Tuning an antibody Fv against a Bordetella monooxygenase

The target was an antibiotic biosynthesis monooxygenase from Bordetella: MALHVIASFAARPESFKQVRELLISLIEPIRQDPGCIQCDLVTSADRPLELLFVEQWRGAPELERHLADPGIASVVQQAAPMLARPFSLERFTPVG

The starting Fv, with its heavy chain (HC) and light chain (LC) each numbered sequentially, was: VH: EVQLQQSGPELVKPGASVKISCKASGYSLKDAYVNWMKQSPEKSLEWIGEIDTGSDKVTDNQKFKAKATLTVDKSSSTAYMQLKSLTSEDSAVYYCARDLYAYWGQGTSVTVSS VL: DIVLTQSPASLAVSLGQRATISCRASESIALYAVFFLQWYQQKPGQPPKVLIYAANILASGVPARFSGSGSGTDFSLNIHPVEEDDIAMYFCQQGFKTPWTFGGGTKLEIK

Computed backbone of the complex, before any changes:
């Protein structure tokens, strides 16, 4: 069963460009993961310093492997000190 | 250089309210997260809550929901925390911090005495 | 609420030696193999200052003699070599699940 994921990275104003560049670098590696159905990086119209990954995964095992990927972890770790708050990830199951 | 300047110490009686200010200089609070912490002498730091200055959304620690009200005045780059119905348990140093990880105000001592 | 248990509560270390402070979380605080654990230093009369982000990332301007390590639920702050300037309270803090919580603190003294 497909899992929908929203991961939120709220950057500090002075670091927004650097955070955006780091997160952009993850898009193709994530899309190339065979468990990834969709990965888009978007910004919030109402919170312009917030960057969101909008993802779909084939299932929980595929998502868990992605969450443990050291290459992804390295990039996220570089972003962490530039954020205005801790980053988050929420899992969703489609209702419609 | 980023600075957060808090209002001065408060000596108040039980049942009173206080409003602590936290003014940012050198930048705007327009798109920031301001956090508030309580530190009493015999206790660790406690997170009171966070205000998203872009949306005015408050995420609070349920323990402090009835005690503390967080607001922001974007035009003056000043965040506020109002503490109400004060008791001796509220005597502490209160800190504001921008972006939890980065910048802390100097602290505001609140002393509640009868 | 996620409970952070620091030990020891107080620690006296000779100049030049190693100080180790532990922090144990009541549940895992990881996402993307990034641990949501920060370390803060608070010198007398001052607000806290961040030392370490994400368990092991040194904050800008913090001396290399500070380091963080750990995974899962068990984390450590190391100071080596200890200098007089390091006399302070040290707190761990988690940013994984609200309410954000702090450890009880460790007082470092020079003996």
């Amino acid at each position: 069963m497909a899992l929908h994921v929203i991961a939120s990275f709220a950057a500090r104003p002075e670091s927004f460009k650097q955070v955006r560049e780091l997160l952009i670098s993850l898009i193709e590696p994530i899309r190339q993961d065979p468990g990834c159905i969709q990965c888009d990086l978007v910004t919030s119209a109402d919170r312009p310093l917030e960057l969101l990954f909008v993802e779909q995964w084939r299932g929980a095992p595929e998502l868990e492997r992605h969450l443990a990927d050291p290459g992804i972890a390295s990039v996220v770790q570089q972003a962490a000190p530039m954020l205005a708050r801790p980053f988050s990830l929420e899992r969703f199951t489609p209702v419609g | 250089e980023v600075q957060l300047q808090q209002s001065g110490p408060e000596l108040v009686k039980p049942g009173a309210s206080v409003k602590i200010s936290c003014k940012a200089s050198g930048y705007s609070l327009k798109d920031a997260y301001v956090n508030w912490m309580k530190q009493s002498p015999e206790k660790s730091l406690e997170w009171i809550g966070e205000i998203d200055t872009g949306s005015d959304k408050v995420t609070d620690n349920q323990k402090f929901k009835a005690k503390a009200t967080l607001t922001v005045d974007k035009s003056s780059s000043t965040a506020y925390m109002q503490l109400k119905s004060l008791t001796s348990e509220d005597s502490a140093v209160y800190y504001c911090a921008r972006d939890l990880y980065a910048y802390w105000g100097q602290g505001t001592s609140v002393t509640v005495s009868s | 609420d996620i409970v952070l248990t620091q030990s020891p509560a107080s620690l006296a270390v000779s100049l030049g030696q190693r100080a180790t402070i532990s922090c144990r979380a009541s549940e895992s605080i990881a996402l993307y193999a990034v641990f949501f654990l920060q370390w803060y230093q608070q010198k007398p009369g001052q607000p806290p200052k961040v030392l370490i982000y994400a368990a092991n990332i040194l904050a800008s301007g913090v001396p290399a003699r500070f380091s963080g390590s750990g995974s899962g639920t068990d984390f450590s702050l190391n100071i080596h070599p200890v200098e007089e300037d390091d006399i302070a309270m040290y707190f761990c803090q988690q940013g994984f699940k609200t309410p954000w919580t702090f450890g009880g603190g460790t007082k470092l003294e020079i003996k």

Every structure and outcome you will meet here is a computational prediction, and none comes from an assay.

We began with HC R98V + LC Y53W, a variant one would expect to bind far more weakly than the starting design, our first reference. HC Arg98 had formed a salt bridge with target Glu14, and LC Tyr53, in the framework, had rested against target Pro81. Neither replacement kept a steady contact. Valine cannot pair with a carboxylate, and tryptophan may have fitted poorly, but we could not divide the blame.

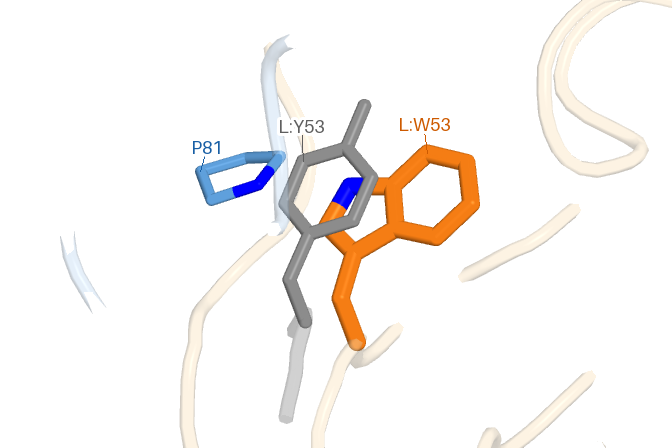
LC Y53W near target Pro81, with the old side chain gray, the new one orange and target residues blue. These views use one predicted model apiece and draw its polar contacts as dashes; the text goes by what most predictions agree on, which may be fewer bonds.

Swapping in LC G95L left the Fv a stronger predicted binder. This CDR-L3 glycine had only grazed target Pro86, whereas leucine packed against it, plausibly covering more of the nonpolar ring. Elsewhere, the backbone of HC Asp99 gained a hydrogen bond to target Arg12, while the bridge from HC Arg98 to target Glu14 disappeared, so that bridge was apparently dispensable. This variant became the reference.

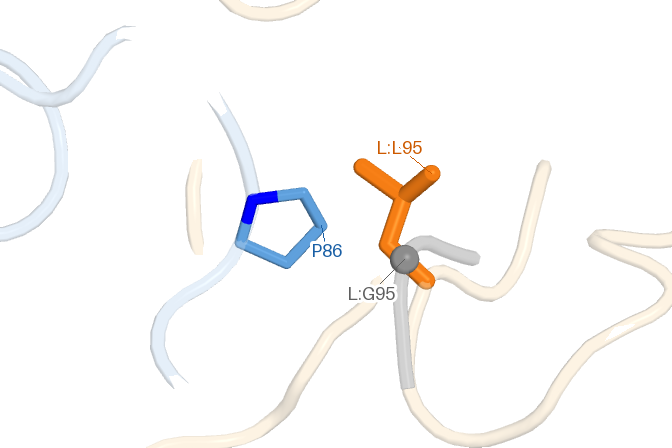
LC G95L beside target Pro86.

Next came HC D99E + L100F, which basically pushed predicted binding downward. In CDR-H3, Glu99 kept the aspartate's contacts with target Arg12 and no longer sat close to the like charge of target Glu14. HC Phe100 touched target Leu83, Arg85 and Pro86, as leucine had, and added packing and a backbone hydrogen bond with Ala84. These contacts did not explain the decline, and we kept the reference.

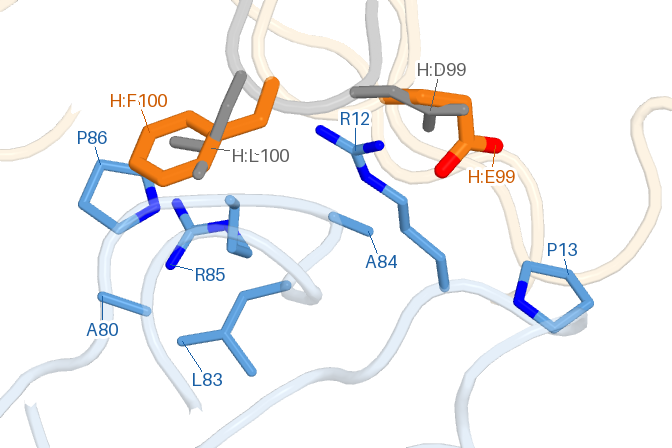
HC D99E + L100F with target Arg12 and residues Leu83 through Pro86.

The HC D52L + LC Y32R variant probably bound about as strongly as the reference, and was set aside. HC Asp52, in CDR-H2, gave up its salt bridge with target Arg47. LC Tyr32, in CDR-L1, had hydrogen-bonded to target His66 and nestled among Leu67, Ile72, Val76, Phe87 and Leu89. Arginine instead lay along target Leu67 and Ala68 and formed a salt bridge with Glu64. That bridge, with new hydrogen bonds elsewhere to target Gln77 and Arg12, may have offset the losses.

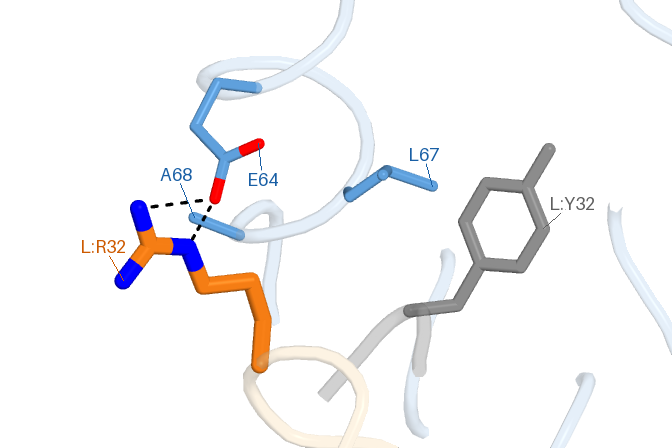
LC Y32R near target Glu64, Leu67 and Ala68, with the old binder laid onto the new pose.

Set against the reference, LC A33L + F36L was a stronger binder in the model. Both positions lie in CDR-L1. Where alanine had merely brushed the target, Leu33 packed against Ala68 and Ala73, small helix residues that suit a nonpolar neighbor. LC Leu36 kept the phenylalanine's contact with target Phe87 but released Pro86, and LC Asn56 gained a hydrogen bond to target Gln77. We could credit only the pair, and both changes entered the reference.

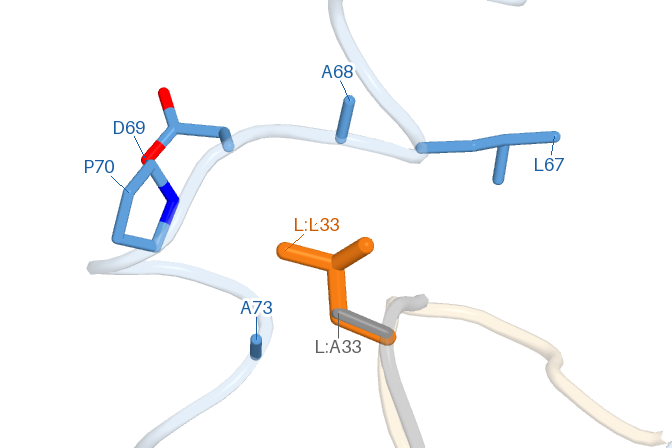
LC A33L with target Leu67, Ala68 and Ala73.

One would expect HC E50R + LC L31I to bind much more weakly than that new reference. HC Glu50, in CDR-H2, had formed a salt bridge with target Arg85, and the change put positive charge beside positive charge. A bridge between HC Asp31 and target Arg47 went too. LC Ile31, in CDR-L1, kept the leucine's contacts with target Phe87, Ser88 and Leu89. Repulsion was therefore the likelier culprit, though it was not tested alone.

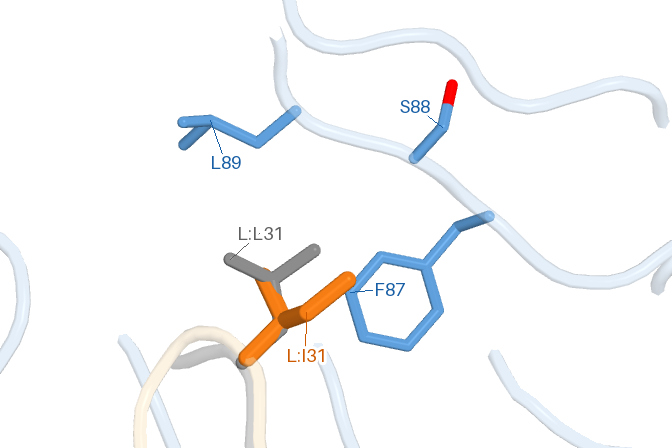
LC L31I against target Phe87, Ser88 and Leu89.

Swapping in HC L100Y + LC W100D left a far weaker predicted binder. HC Tyr100 preserved the leucine's backbone hydrogen bond with target Ala84 and reached farther, to Ala80 and Leu83. Meanwhile, CDR-L3 lost the packing of Trp100 against target Pro86, and aspartate found no lasting partner. A carboxylate is a poor substitute for a ring on a nonpolar surface, although the extra HC bulk could also have hurt. Neither change was kept.

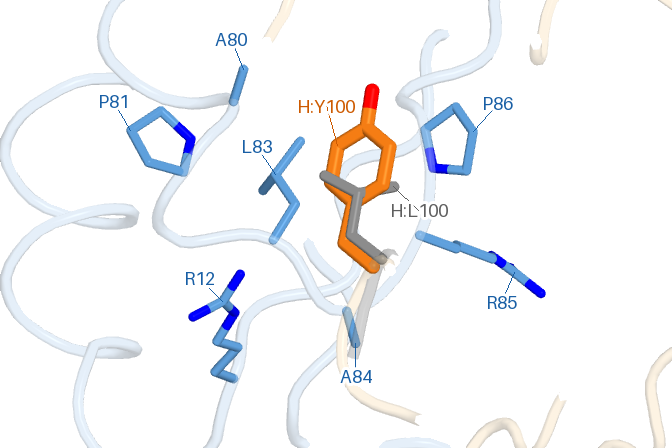
HC L100Y with target Ala80 and residues Leu83 through Pro86.

With LC L31Y + L95Y, predicted binding again fell steeply. Tyr31 still met target Phe87 and Leu89 but lost Ser88, and LC Tyr95 still met target Pro86. Farther away, HC Asp31 and Tyr33 lost contacts with target Arg47, despite new hydrogen bonds elsewhere. Perhaps the larger rings shifted the whole Fv. We retained both leucines.

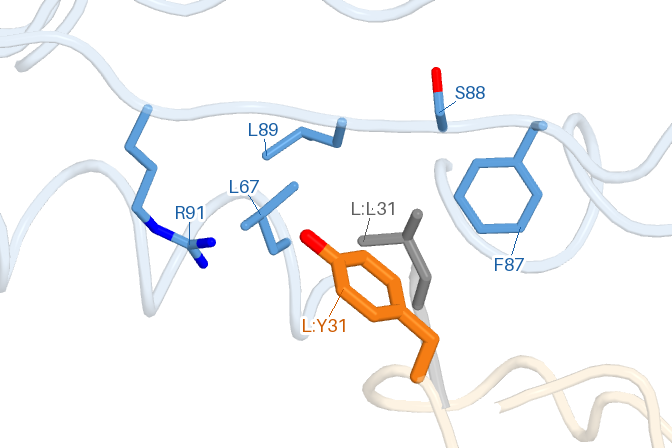
LC L31Y near target Phe87, Ser88 and Leu89.

The HC Y27W variant probably bound about as strongly as the reference. This CDR-H1 tyrosine had scarcely reached target Glu14, and tryptophan made no steady contact. Trading one uncharged ring for another seemed to offer that carboxylate nothing, and the reference stood.

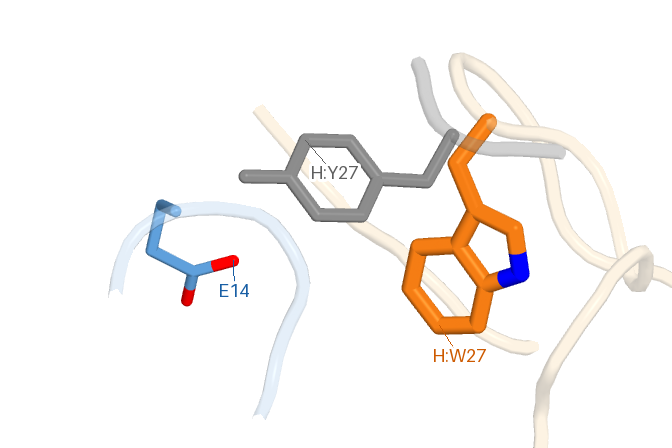
HC Y27W near target Glu14.

Set against the reference, HC D99T + LC L95G was predicted to be a far weaker binder. HC Asp99 had engaged target Arg12, and LC Leu95 had covered target Pro86. With both replaced, the complex could not be placed reliably, so there were no new contacts to interpret. Glycine undid an earlier gain, but the starting design had glycine there too, which suggested that threonine contributed. We discarded the pair.

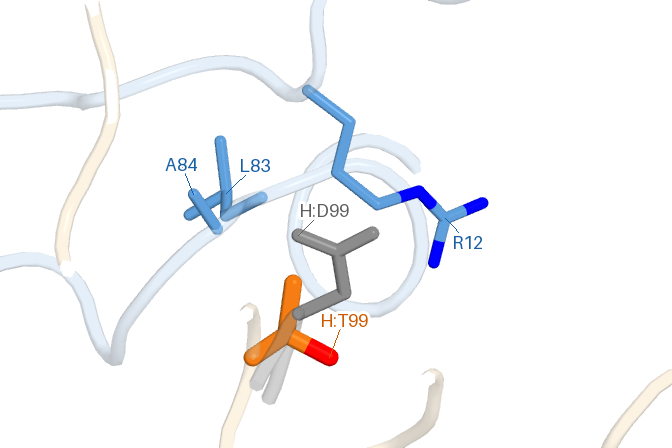
HC D99T with target Arg12, Leu83 and Ala84.

One would expect HC V58T to bind about as tightly as the reference. Neither valine nor the similarly shaped threonine made steady contact from this CDR-H2 position, so the added hydroxyl presumably had little to act on. Valine stayed.

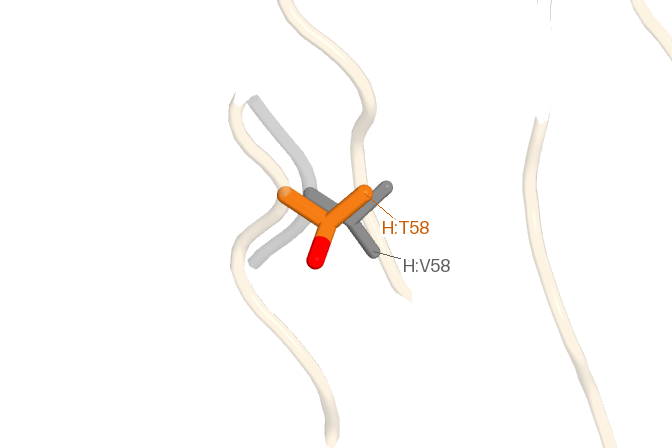
HC V58T, with no target residue close enough to be drawn.

Swapping in HC Y33F + LC I57E left an equally good binder, by prediction. In CDR-H1, Phe33 kept the tyrosine's packing against target Ala10, Arg47, Ala84 and Arg85 but lost its hydrogen bond to Arg47. In CDR-L2, Glu57 lay against target Gln77 and Pro81, as isoleucine had, and added a hydrogen bond to Gln77. That spot seemed to accept a polar side chain, but the reference was unchanged.

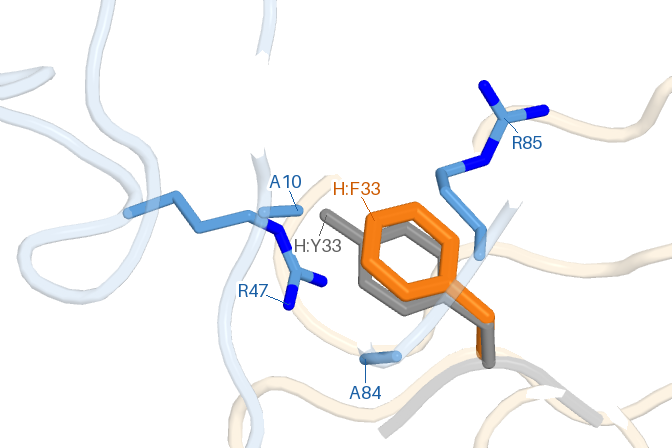
HC Y33F among target Ala10, Arg47, Ala84 and Arg85.

Basically, HC D31Y + A102L moved predicted binding nowhere, and we left both out. Asp31, in CDR-H1, had formed a salt bridge with target Arg47 and touched Leu49. Tyrosine instead packed against target Arg47 and Pro48, perhaps making up for the lost charge pairing. In CDR-H3, Leu102 only skimmed target Arg12, as alanine had.

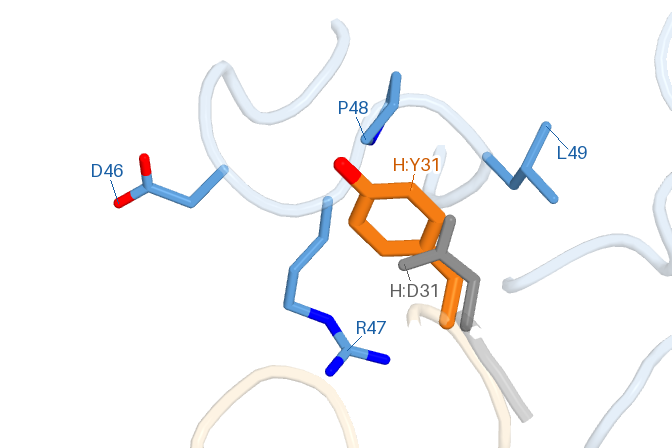
HC D31Y near target Arg47, Pro48 and Leu49.

On its own, HC Y33F probably bound about as strongly as the reference. The ring lost contact with target Arg47, hydrogen bond included, but stayed against Ala10, Ala84 and Arg85. This isolated the hydroxyl and suggested that it mattered little. With nothing gained, we kept tyrosine.

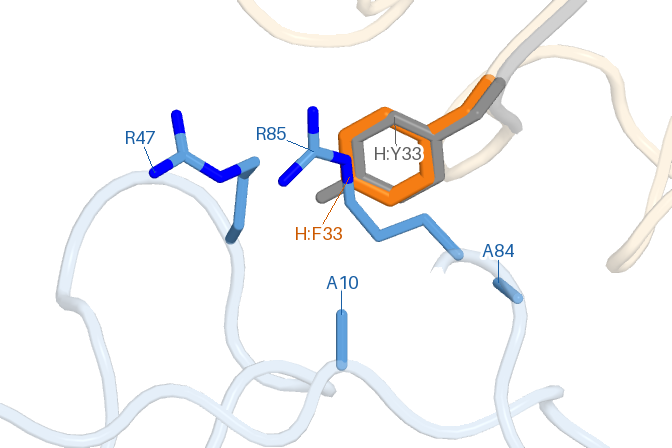
HC Y33F with target Ala10, Arg47, Ala84 and Arg85.

At the same position, HC Y33N was a weaker predicted binder than the reference. Asparagine hydrogen-bonded to target Arg85 but lost all of the ring's packing. The salt bridges from HC Asp31 to target Arg47 and from HC Glu50 to target Arg85 also vanished. Compare that with phenylalanine: the ring appeared to be what counted, perhaps by supporting the neighboring charge pairs as well. Tyrosine remained.

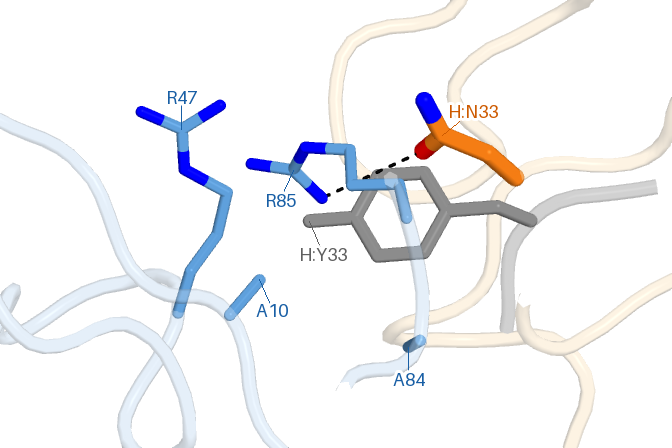
HC Y33N with target Ala10, Arg47, Ala84 and Arg85.

One would expect HC D31N + LC L33A to bind about as tightly as the reference. HC Asn31 lost the salt bridge with target Arg47, though HC Ser55 picked up a hydrogen bond to that arginine. LC Ala33 gave up the leucine's packing against target Ala68 and Ala73. So neither original residue looked essential, and the earlier gain from LC A33L + F36L could not safely be assigned to Leu33. The reference stayed.

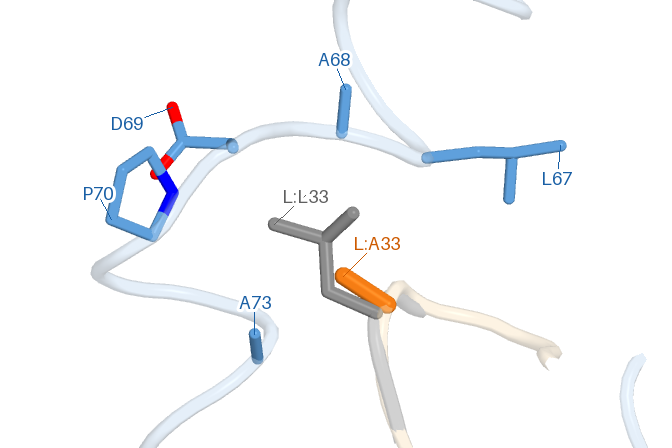
LC L33A near target Leu67, Ala68 and Ala73.

Swapping in LC W100Y left predicted binding about where it was. Tyrosine packed against target Pro86, as tryptophan had. Either aromatic face seemed able to cover the proline, something aspartate had not done, and we kept tryptophan.

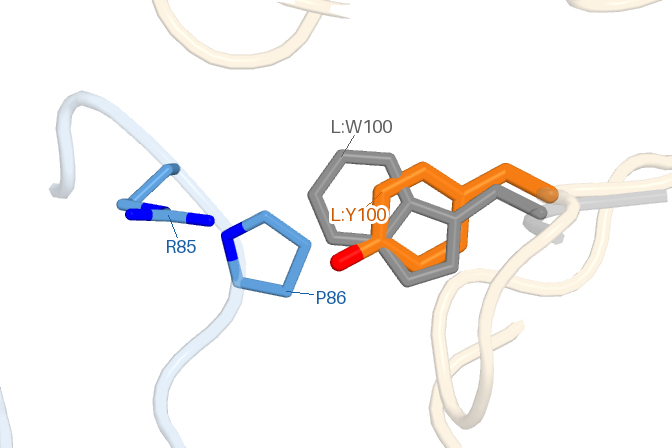
LC W100Y beside target Arg85 and Pro86.

With HC Y27K + LC A30M, predicted binding moved upward. HC Lys27 formed a salt bridge with target Glu14, which tyrosine had hardly reached. LC Met30, in CDR-L1, had no steady contact, just like the alanine before it. The bridge was the natural explanation, and it fitted the lack of any gain from tryptophan at HC 27, but an indirect effect of methionine remained possible. Both changes were carried forward.

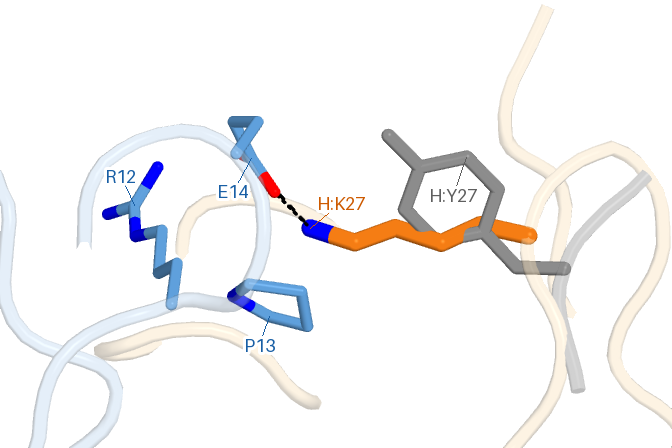
HC Y27K with target Arg12, Pro13 and Glu14.

That variant was the best overall, combining HC Y27K with LC A30M + A33L + F36L + G95L. It had a confidently modelled interface and was predicted to bind far better than the starting design.

Its sequence was: VH: EVQLQQSGPELVKPGASVKISCKASGKSLKDAYVNWMKQSPEKSLEWIGEIDTGSDKVTDNQKFKAKATLTVDKSSSTAYMQLKSLTSEDSAVYYCARDLYAYWGQGTSVTVSS VL: DIVLTQSPASLAVSLGQRATISCRASESIMLYLVFLLQWYQQKPGQPPKVLIYAANILASGVPARFSGSGSGTDFSLNIHPVEEDDIAMYFCQQLFKTPWTFGGGTKLEIK

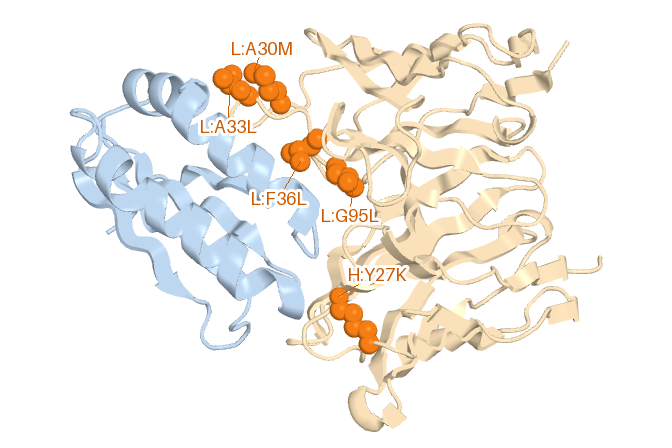
The whole final complex, with the target pale blue, the binder pale orange and the side chains that differ from the start as orange spheres.

So what did this target want? On the LC, the predictions favored nonpolar coverage of target Pro86 and Phe87: leucine at 95, the clearest single gain, an aromatic ring at 100, and leucine at 36, which arrived together with Leu33. LC Leu31, Tyr32 and Val34 extended that packing across the neighboring strand and helices, while LC Tyr53 and Ile57 covered target Pro81.

On the HC, the predictions favored a ring at 33, with or without its hydroxyl, and complementary charges: Glu50 for target Arg85 and, probably, Lys27 for target Glu14. HC Asp31 and Asp52, near target Arg47, looked more negotiable. HC Asp99 and Leu100, which made backbone hydrogen bonds with target Arg12 and Ala84, were best left alone.

The predictions argued against a small polar residue at HC 33. More tentatively, since these changes came in pairs, they disfavored positive charge facing target Arg85, an acid at LC 100, and larger rings at HC 100 or at LC 31, 53 and 95.